A single histidine stands at one edge of a mostly helical site on an OmpH family outer membrane protein, among glutamines, serines and aliphatic side chains. The binder is a nanobody, and both chains are numbered sequentially, not by an antibody scheme. All structures and outcomes here are computed, with no laboratory measurement behind them.

Target: MSTNLDYLNPNLLPLEDKVNAYLAAEKDLQRAQVEAVNLSSEQIQEAAAAQQFEQRSATGSFPQHAEEVQQKLQNLHEDITRLRQEIIQLLPVRDEWVKVNLGYGPSRVGAFQVAGSAGDYELRVIQ

Starting nanobody: QVQLVESGGGLVQAGGSLRLSCAASRRNPDIAVMAWFRQAPGKEREFVAKIIIRNDNTTYGDSVKGRFTISRDNAEYLVYLQMDSLKPEDTAVYYCAALEIPFKVYSFEPTLYWGQGTQVTVSS

Co-folded model of the target and the binder:
């Protein structure tokens, strides 16, 4: 009996490429969030001074970098959403794990039906 | 909305110690930085200390470095300021502040919230 643990099916090479791109984009998102926190933390004294003399909202008091960070985060979210949908479309099966080679031991990817939502699938990746 | 409540202020003799506490009113996983500021009469509000919640990285103002320690209790969303070797010039209202950074799909909206302040008075 064949299992979902078989590697290196040639028809899965586009899937492995997309999963790697998806995981890289997720890592880039985490990095961007850490960078945003660190930059905002460094500006806390400036934000505090501005709020002392302005209205309560700090959003209008932060410098131009907030718009750049927002655009970067939005672009990453859009990329991740697109990659997730492409991976789900490439998967040969639903509600089952597919073994993929991501450079470390047996990694797995699958699309699983969302509870209470027939026809909707969510992507899961195990490294 | 974040509500912050400071406690632990009071009167203390020079050379003494106090520990301030700040509690957020509810759990808020989007709070990224907690900080203490202080303001003495007739002076500008001064940065005292901050802690980045993700990694406990701390930063101190030059006037308190070596004497004050910021720390937190993750289980209770509590942040502390341990103040040692207190001097009369440390007399001020101490304010807790929280920087909320929600990473929503379509927005990045950092917001700085303030507590009401707690008085610390250091007598000679």
């Amino acid at each position: 009996m064949s299992t979902n643990l078989d590697y290196l099916n040639p028809n899965l090479l586009p899937l492995e490429d997309k999963v790697n791109a998806y995981l890289a984009a997720e890592k880039d998102l985490q990095r961007a969030q850490v960078e945003a926190v660190n930059l905002s933390s460094e500006q806390i004294q400036e934000a505090a001074a501005a709020q002392q003399f302005e209205q309560r909202s700090a959003t209008g008091s932060f410098p131009q970098h907030a718009e750049e960070v927002q655009q970067k985060l939005q672009n990453l979210h859009e990329d991740i959403t697109r990659l997730r949908q492409e991976i789900i479309q490439l998967l040969p099966v639903r509600d089952e794990w597919v073994k993929v080679n991501l450079g470390y031991g047996p990694s797995r990817v699958g699309a699983f039906q969302v509870a209470g939502s027939a026809g909707d699938y969510e992507l899961r990746v195990i490294q | 909305q974040v509500q912050l409540v400071e406690s632990g202020g009071g009167l203390v003799q020079a050379g003494g110690s106090l520990r301030l506490s700040c509690a957020a009113s509810r759990r808020n996983p989007d709070i990224a930085v907690m900080a203490w500021f202080r303001q003495a009469p007739g002076k500008e509000r001064e940065f005292v200390a901050k802690i980045i919640i993700r990694n406990d990285n701390t930063t101190y103002g030059d006037s308190v470095k070596g004497r004050f320690t910021i720390s937190r209790d993750n289980a209770e969303y509590l942040v502390y300021l341990q103040m040692d070797s207190l001097k009369p010039e440390d007399t001020a209202v101490y304010y807790c502040a929280a920087l909320e950074i929600p990473f929503k799909v379509y927005s990045f909206e950092p917001t700085l919230y303030w507590g009401q302040g707690t008085q610390v008075t250091v007598s000679s």

The binder's CDR3 loop reaches across two helical stretches of the target, Gln33 to Ser40 and Ala66 to His77. CDR1, CDR2 and several framework residues follow the first helix from Val34 toward Gln51.

## Design 1

CDR3 receives lysine in place of Pro102, proline in place of Lys104 and glycine in place of Tyr106. Only Tyr106 has a steady contact, a backbone hydrogen bond to target Gln70. The model suggests that these replacements raise affinity, and this becomes the working design.

Gly106 bonds backbone to backbone with target Gln74, while binder Ser107 and the Phe108 backbone bond to target Gln70. Positions 102 and 104 still lack steady contacts. Glycine may let the loop settle closer to the helix, though its share of the gain is not isolated.

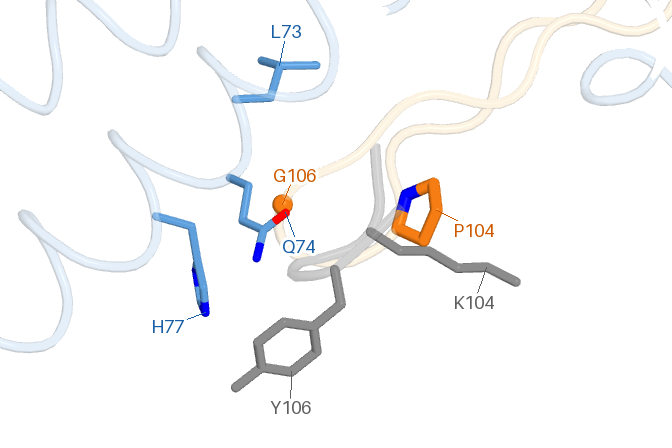
Glycine in place of Tyr106 and proline in place of Lys104 near target Leu73, Gln74 and His77, with old side chains gray, new ones orange and target residues blue. Throughout, dashed lines are the polar contacts of just the one model drawn; some don't hold up in repeat predictions, and the text doesn't count them.

## Design 2

This design has valine in place of Arg54 in CDR2, with glutamate in place of Leu99 and alanine in place of Phe103 in CDR3. Arg54 touches target Val34, Leu99 touches Ser40, and Phe103 covers Gln33, Ala36 and Leu73. The predicted outcome is a large loss of engagement.

No reliable pose emerges. Removing a ring that bridges both helices could be costly, as could burying a charge.

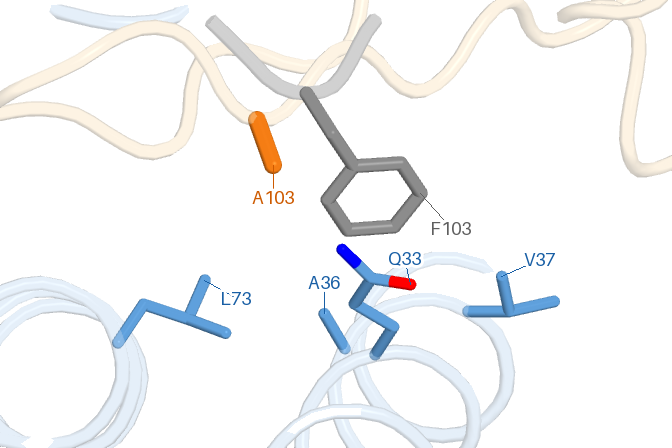
Alanine in place of Phe103, overlaid on the earlier pose, near target Gln33, Ala36, Val37 and Leu73.

## Design 3

Isoleucine in place of Leu99, which meets target Ser40, accompanies tyrosine in place of Gly106, the partner of target Gln74. This binder is expected to engage far less tightly than the working design.

Ile99 touches target Ile44, and Tyr106 lies against Gln74 and His77. The bonds from binder positions 106 and 107 disappear, suggesting that the ring keeps the loop off the helix.

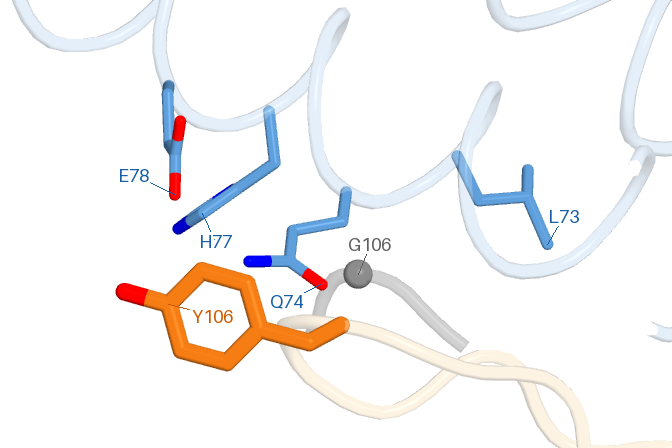
Tyrosine in place of Gly106 near target Leu73, Gln74, His77 and Glu78.

## Design 4

CDR3 takes arginine in place of Gly106, tyrosine in place of Ser107 and isoleucine in place of Leu112. The first two old residues bond to target Gln74 and Gln70, and Leu112 rests on Ile44 and Ala47. The modelled complex is likely much looser than the working design's.

The binder cannot be placed confidently. Two bulky neighbors may crowd the close approach to the helix.

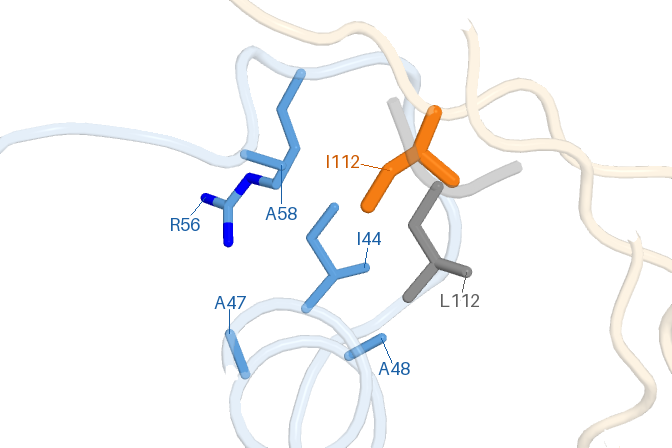
Isoleucine in place of Leu112 near target Ile44, Ala47, Ala48, Arg56 and Ala58.

## Design 5

Asparagine in place of Gly106 is paired with phenylalanine in place of Leu112, altering the contacts with target Gln74, Ile44 and Ala47. The model suggests that the pair leaves affinity far lower.

Asn106 only grazes target Gln70 and Gln74, and Phe112 keeps Ile44 alone. Binder positions 106 and 107 again lose their bonds, which may outweigh a new one from binder Lys50 to target Gln45.

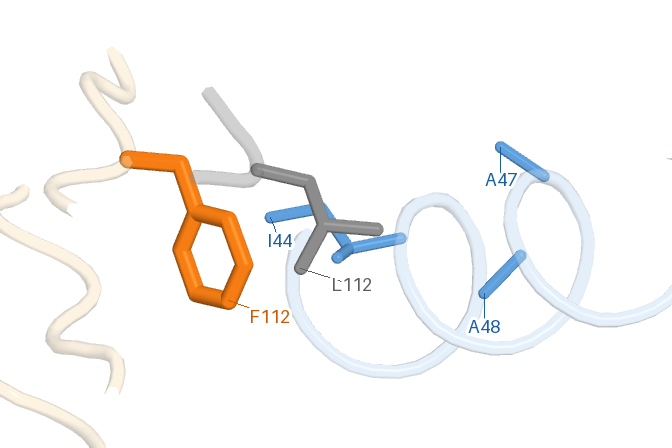
Phenylalanine in place of Leu112 near target Ile44, Ala47 and Ala48.

## Design 6

The replacements are valine in place of Ala32 in CDR1, tryptophan in place of Arg54 and phenylalanine in place of Ile101 in CDR3. Ala32 and Ile101 both contact target Val37, and Arg54 contacts Val34. The computed result is a steep drop in engagement.

The pose is uncertain. Greater bulk around the two target valines may leave too little room.

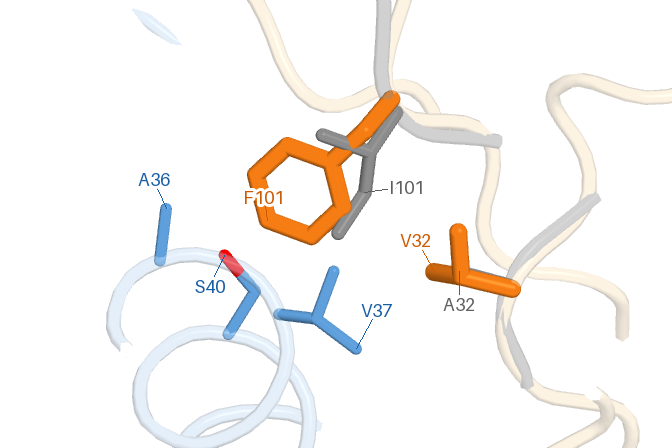
Phenylalanine in place of Ile101 and valine in place of Ala32, overlaid on the earlier pose, near target Ala36, Val37 and Ser40.

## Design 7

Here CDR2 has glutamate in place of Lys50, which bonds to the side chain and backbone of target Ser41. CDR3 has asparagine in place of Ser107, which bonds to target Gln70. This binder is predicted to engage about as tightly as the working design, which is retained.

Glu50 still bonds to target Ser41, and Asn107 to Gln70. Both are neutral polar partners, so hydrogen bonding may matter more than charge. The backbone bonds from binder Gly106 and Phe108 vanish without evident cost, so neither appears indispensable.

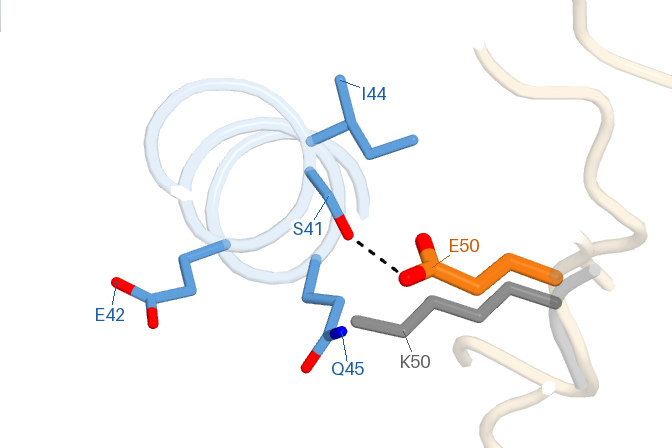
Glutamate in place of Lys50 near target Ser41, Glu42, Ile44 and Gln45.

## Design 8

Tyrosine in place of Val33 in CDR1 and of Ile52 in CDR2 joins aspartate in place of Phe103. Val33 touches target Ser41, Ile52 brushes Val37, Asn38 and Ser41, and Phe103 spans the helices. The predicted complex is much looser.

No dependable pose results. The tyrosines may crowd the helix, and aspartate probably suits the largely nonpolar patch poorly.

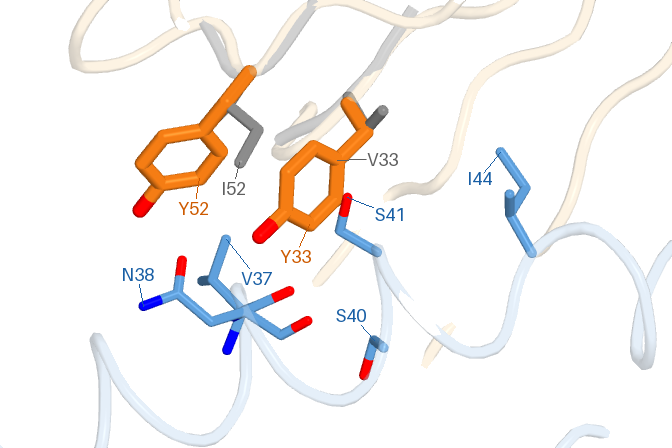
Tyrosines in place of Val33 and Ile52, overlaid on the earlier pose, near target Val37, Asn38, Ser40, Ser41 and Ile44.

## Design 9

This design carries threonine in place of Arg54, asparagine in place of Leu99 and tyrosine in place of Phe103. The old residues meet target Val34, Ser40 and the patch around Ala36, respectively. The model puts affinity far below that of the working design.

Asn99 bonds to target Ser40, but Thr54 has no lasting contact and Tyr103 loses Ala36. Binder Ser107 and Phe108 lose their bonds to target Gln70. The new polar contact apparently cannot offset the disturbed fit.

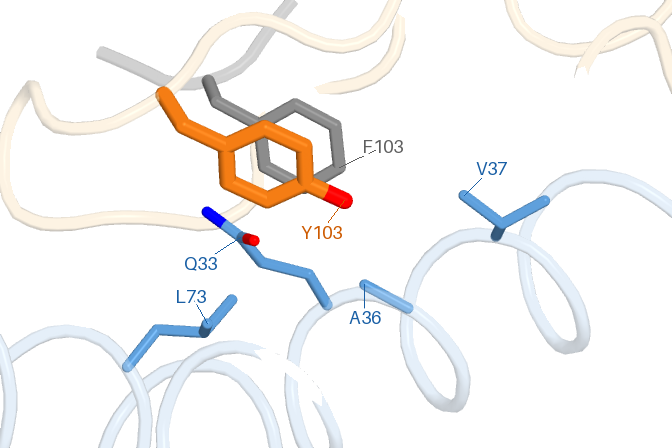
Tyrosine in place of Phe103 near target Gln33, Ala36, Val37 and Leu73.

## Design 10

Valine in place of Arg54 and asparagine in place of Gly106 change the partners of target Val34 and Gln74. The predicted effect on engagement is a large loss.

Val54 makes no stable contact, and Asn106 touches target Gln74 without the backbone bond. Framework Trp114 also leaves target Ala48 and Gln51. Either replacement could be responsible.

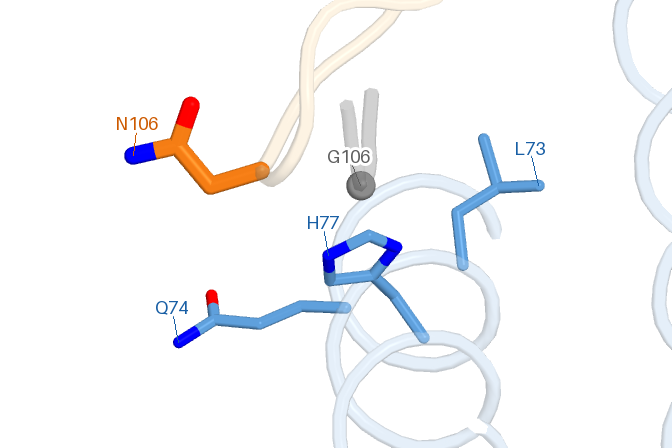
Asparagine in place of Gly106 near target Leu73, Gln74 and His77.

## Design 11

Asparagine in place of Phe103 comes with lysine in place of Leu112. The old residues cover the target patches around Ala36 and Ile44. This binder is expected to hold the target far less tightly.

The model finds no convincing pose. Both replacements bring polar groups to nonpolar surfaces, a plausible cause.

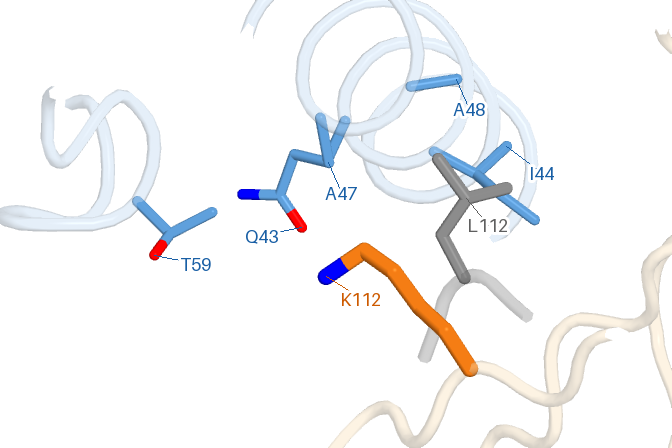
Lysine in place of Leu112 near target Gln43, Ile44, Ala47, Ala48 and Thr59.

## Design 12

The binder has arginine in place of Lys50, tyrosine in place of Arg54 and alanine in place of Gly106. The old residues contact target Ser41, Val34 and Gln74, respectively. The computed complex is likely far looser.

Arg50 touches target Ser41 without bonding, and Tyr54 covers Val34 and Val37. Ala106 has no steady contact, and binder Ser107 loses its bond. Even a methyl group at 106 may be too much, although the lost bonds at 50 could also contribute.

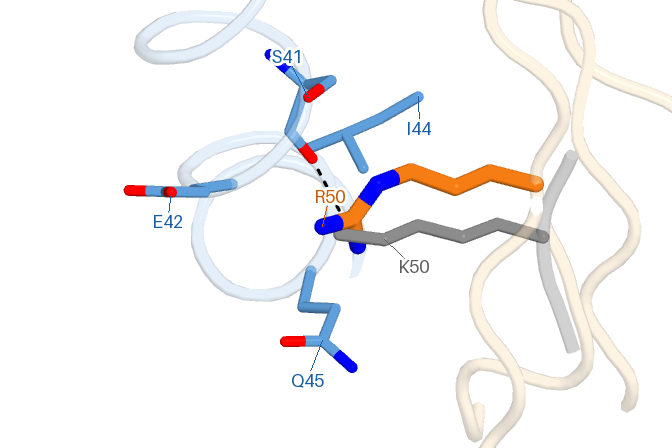
Arginine in place of Lys50 near target Ser41, Glu42, Ile44 and Gln45.

## Design 13

Tyrosine in place of Ile101 and histidine in place of Phe103 alter the residues lying on target Val37 and on Gln33, Ala36 and Leu73. The model suggests much lower affinity.

The binder's position is unresolved. Tyrosine may be too large at 101, or histidine too polar at 103.

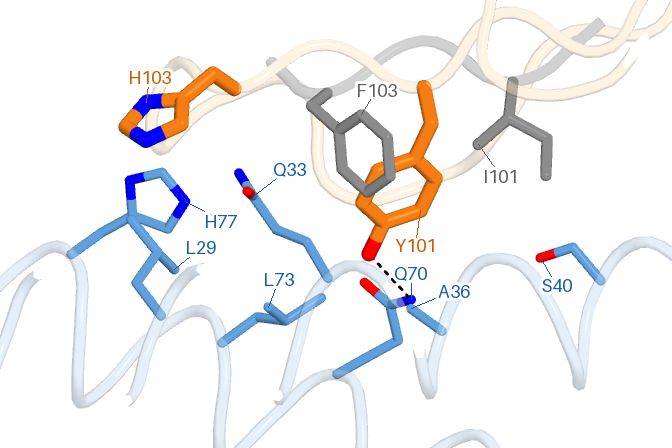
Histidine in place of Phe103 and tyrosine in place of Ile101 near target Gln33, Ala36, Ser40 and Leu73.

## Design 14

CDR3 takes tyrosine in place of Leu99, lysine in place of Gly106 and tyrosine in place of Phe108. Leu99 meets target Ser40 and Gly106 meets Gln74, while Phe108 nestles among Ala36, Val69, Gln70 and Leu73. The predicted outcome is a severe loss.

No trustworthy pose is available. All three side chains grow, and the hydroxyl at 108 may fit badly between the helices.

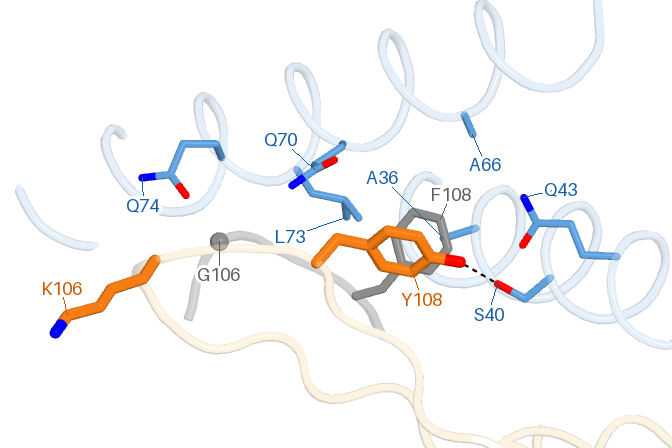
Tyrosine in place of Phe108 and lysine in place of Gly106 near target Ala36, Gln70, Leu73 and Gln74.

## Design 15

CDR3 receives valine in place of Ile101 and proline in place of Val105, which touch target Val37 and His77. This binder is predicted to engage more tightly and becomes the working design.

Both contacts persist. Binder Phe103 gains target Val37, and binder Lys50 bonds to target Gln45. Valine may make room for Phe103, and consecutive prolines may stiffen the loop, but the two effects cannot be separated.

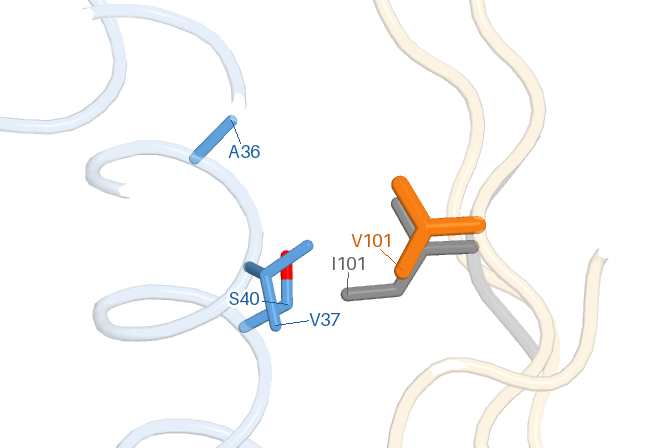
Valine in place of Ile101 near target Ala36, Val37 and Ser40.

## Design 16

Proline in place of Ile52, which grazes target Asn38, accompanies leucine in place of Gly106, which bonds to target Gln74. The modelled complex is much looser than the working design's.

The pose shifts, Pro52 has no steady contact, and binder Arg54 leaves target Val34. Leu106 touches target Gln74 without the bond. Distortion of either loop could explain the loss.

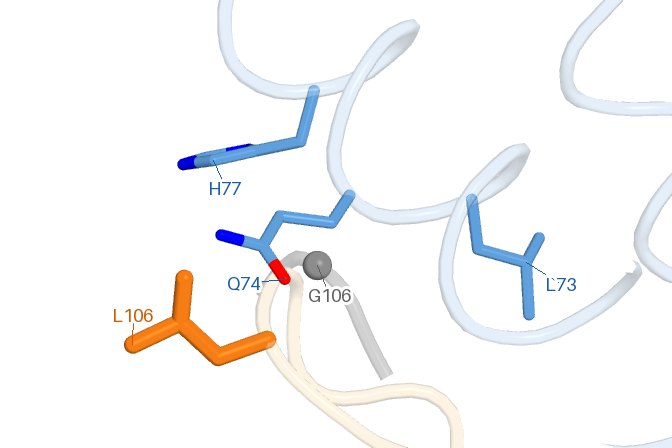
Leucine in place of Gly106 near target Leu73, Gln74 and His77.

## The final design and the target's preferences

Design 15 is the best overall, with a confidently modelled interface and a large predicted gain over the start. It carries Val101, Lys102, Pro104, Pro105 and Gly106.

Final nanobody: QVQLVESGGGLVQAGGSLRLSCAASRRNPDIAVMAWFRQAPGKEREFVAKIIIRNDNTTYGDSVKGRFTISRDNAEYLVYLQMDSLKPEDTAVYYCAALEVKFPPGSFEPTLYWGQGTQVTVSS

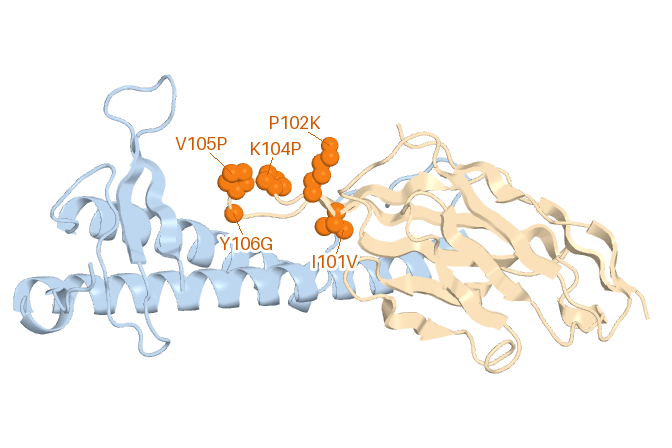
The final complex, with the target pale blue, the binder pale orange and side chains that differ from the start as orange spheres.

The predictions favor a compact, largely nonpolar CDR3. Binder Phe103 and Phe108 cover the patch around target Ala36 and Leu73, a small aliphatic residue at 101 meets Val37, and leucines at 99 and 112 cover Ser40 and Ile44. Proline suits position 105, against the target's histidine. Glycine is favored at 106, probably because it lets the loop approach target Gln70 and Gln74. Binder positions 50 and 107 tolerate some alternative hydrogen-bonding side chains, while Arg54 is best kept beside target Val34.

The predictions disfavor any tested side chain at 106, polar or small residues at 103, and aromatic bulk at 101. Because every design combines replacements, these preferences rest on recurring patterns rather than isolated effects.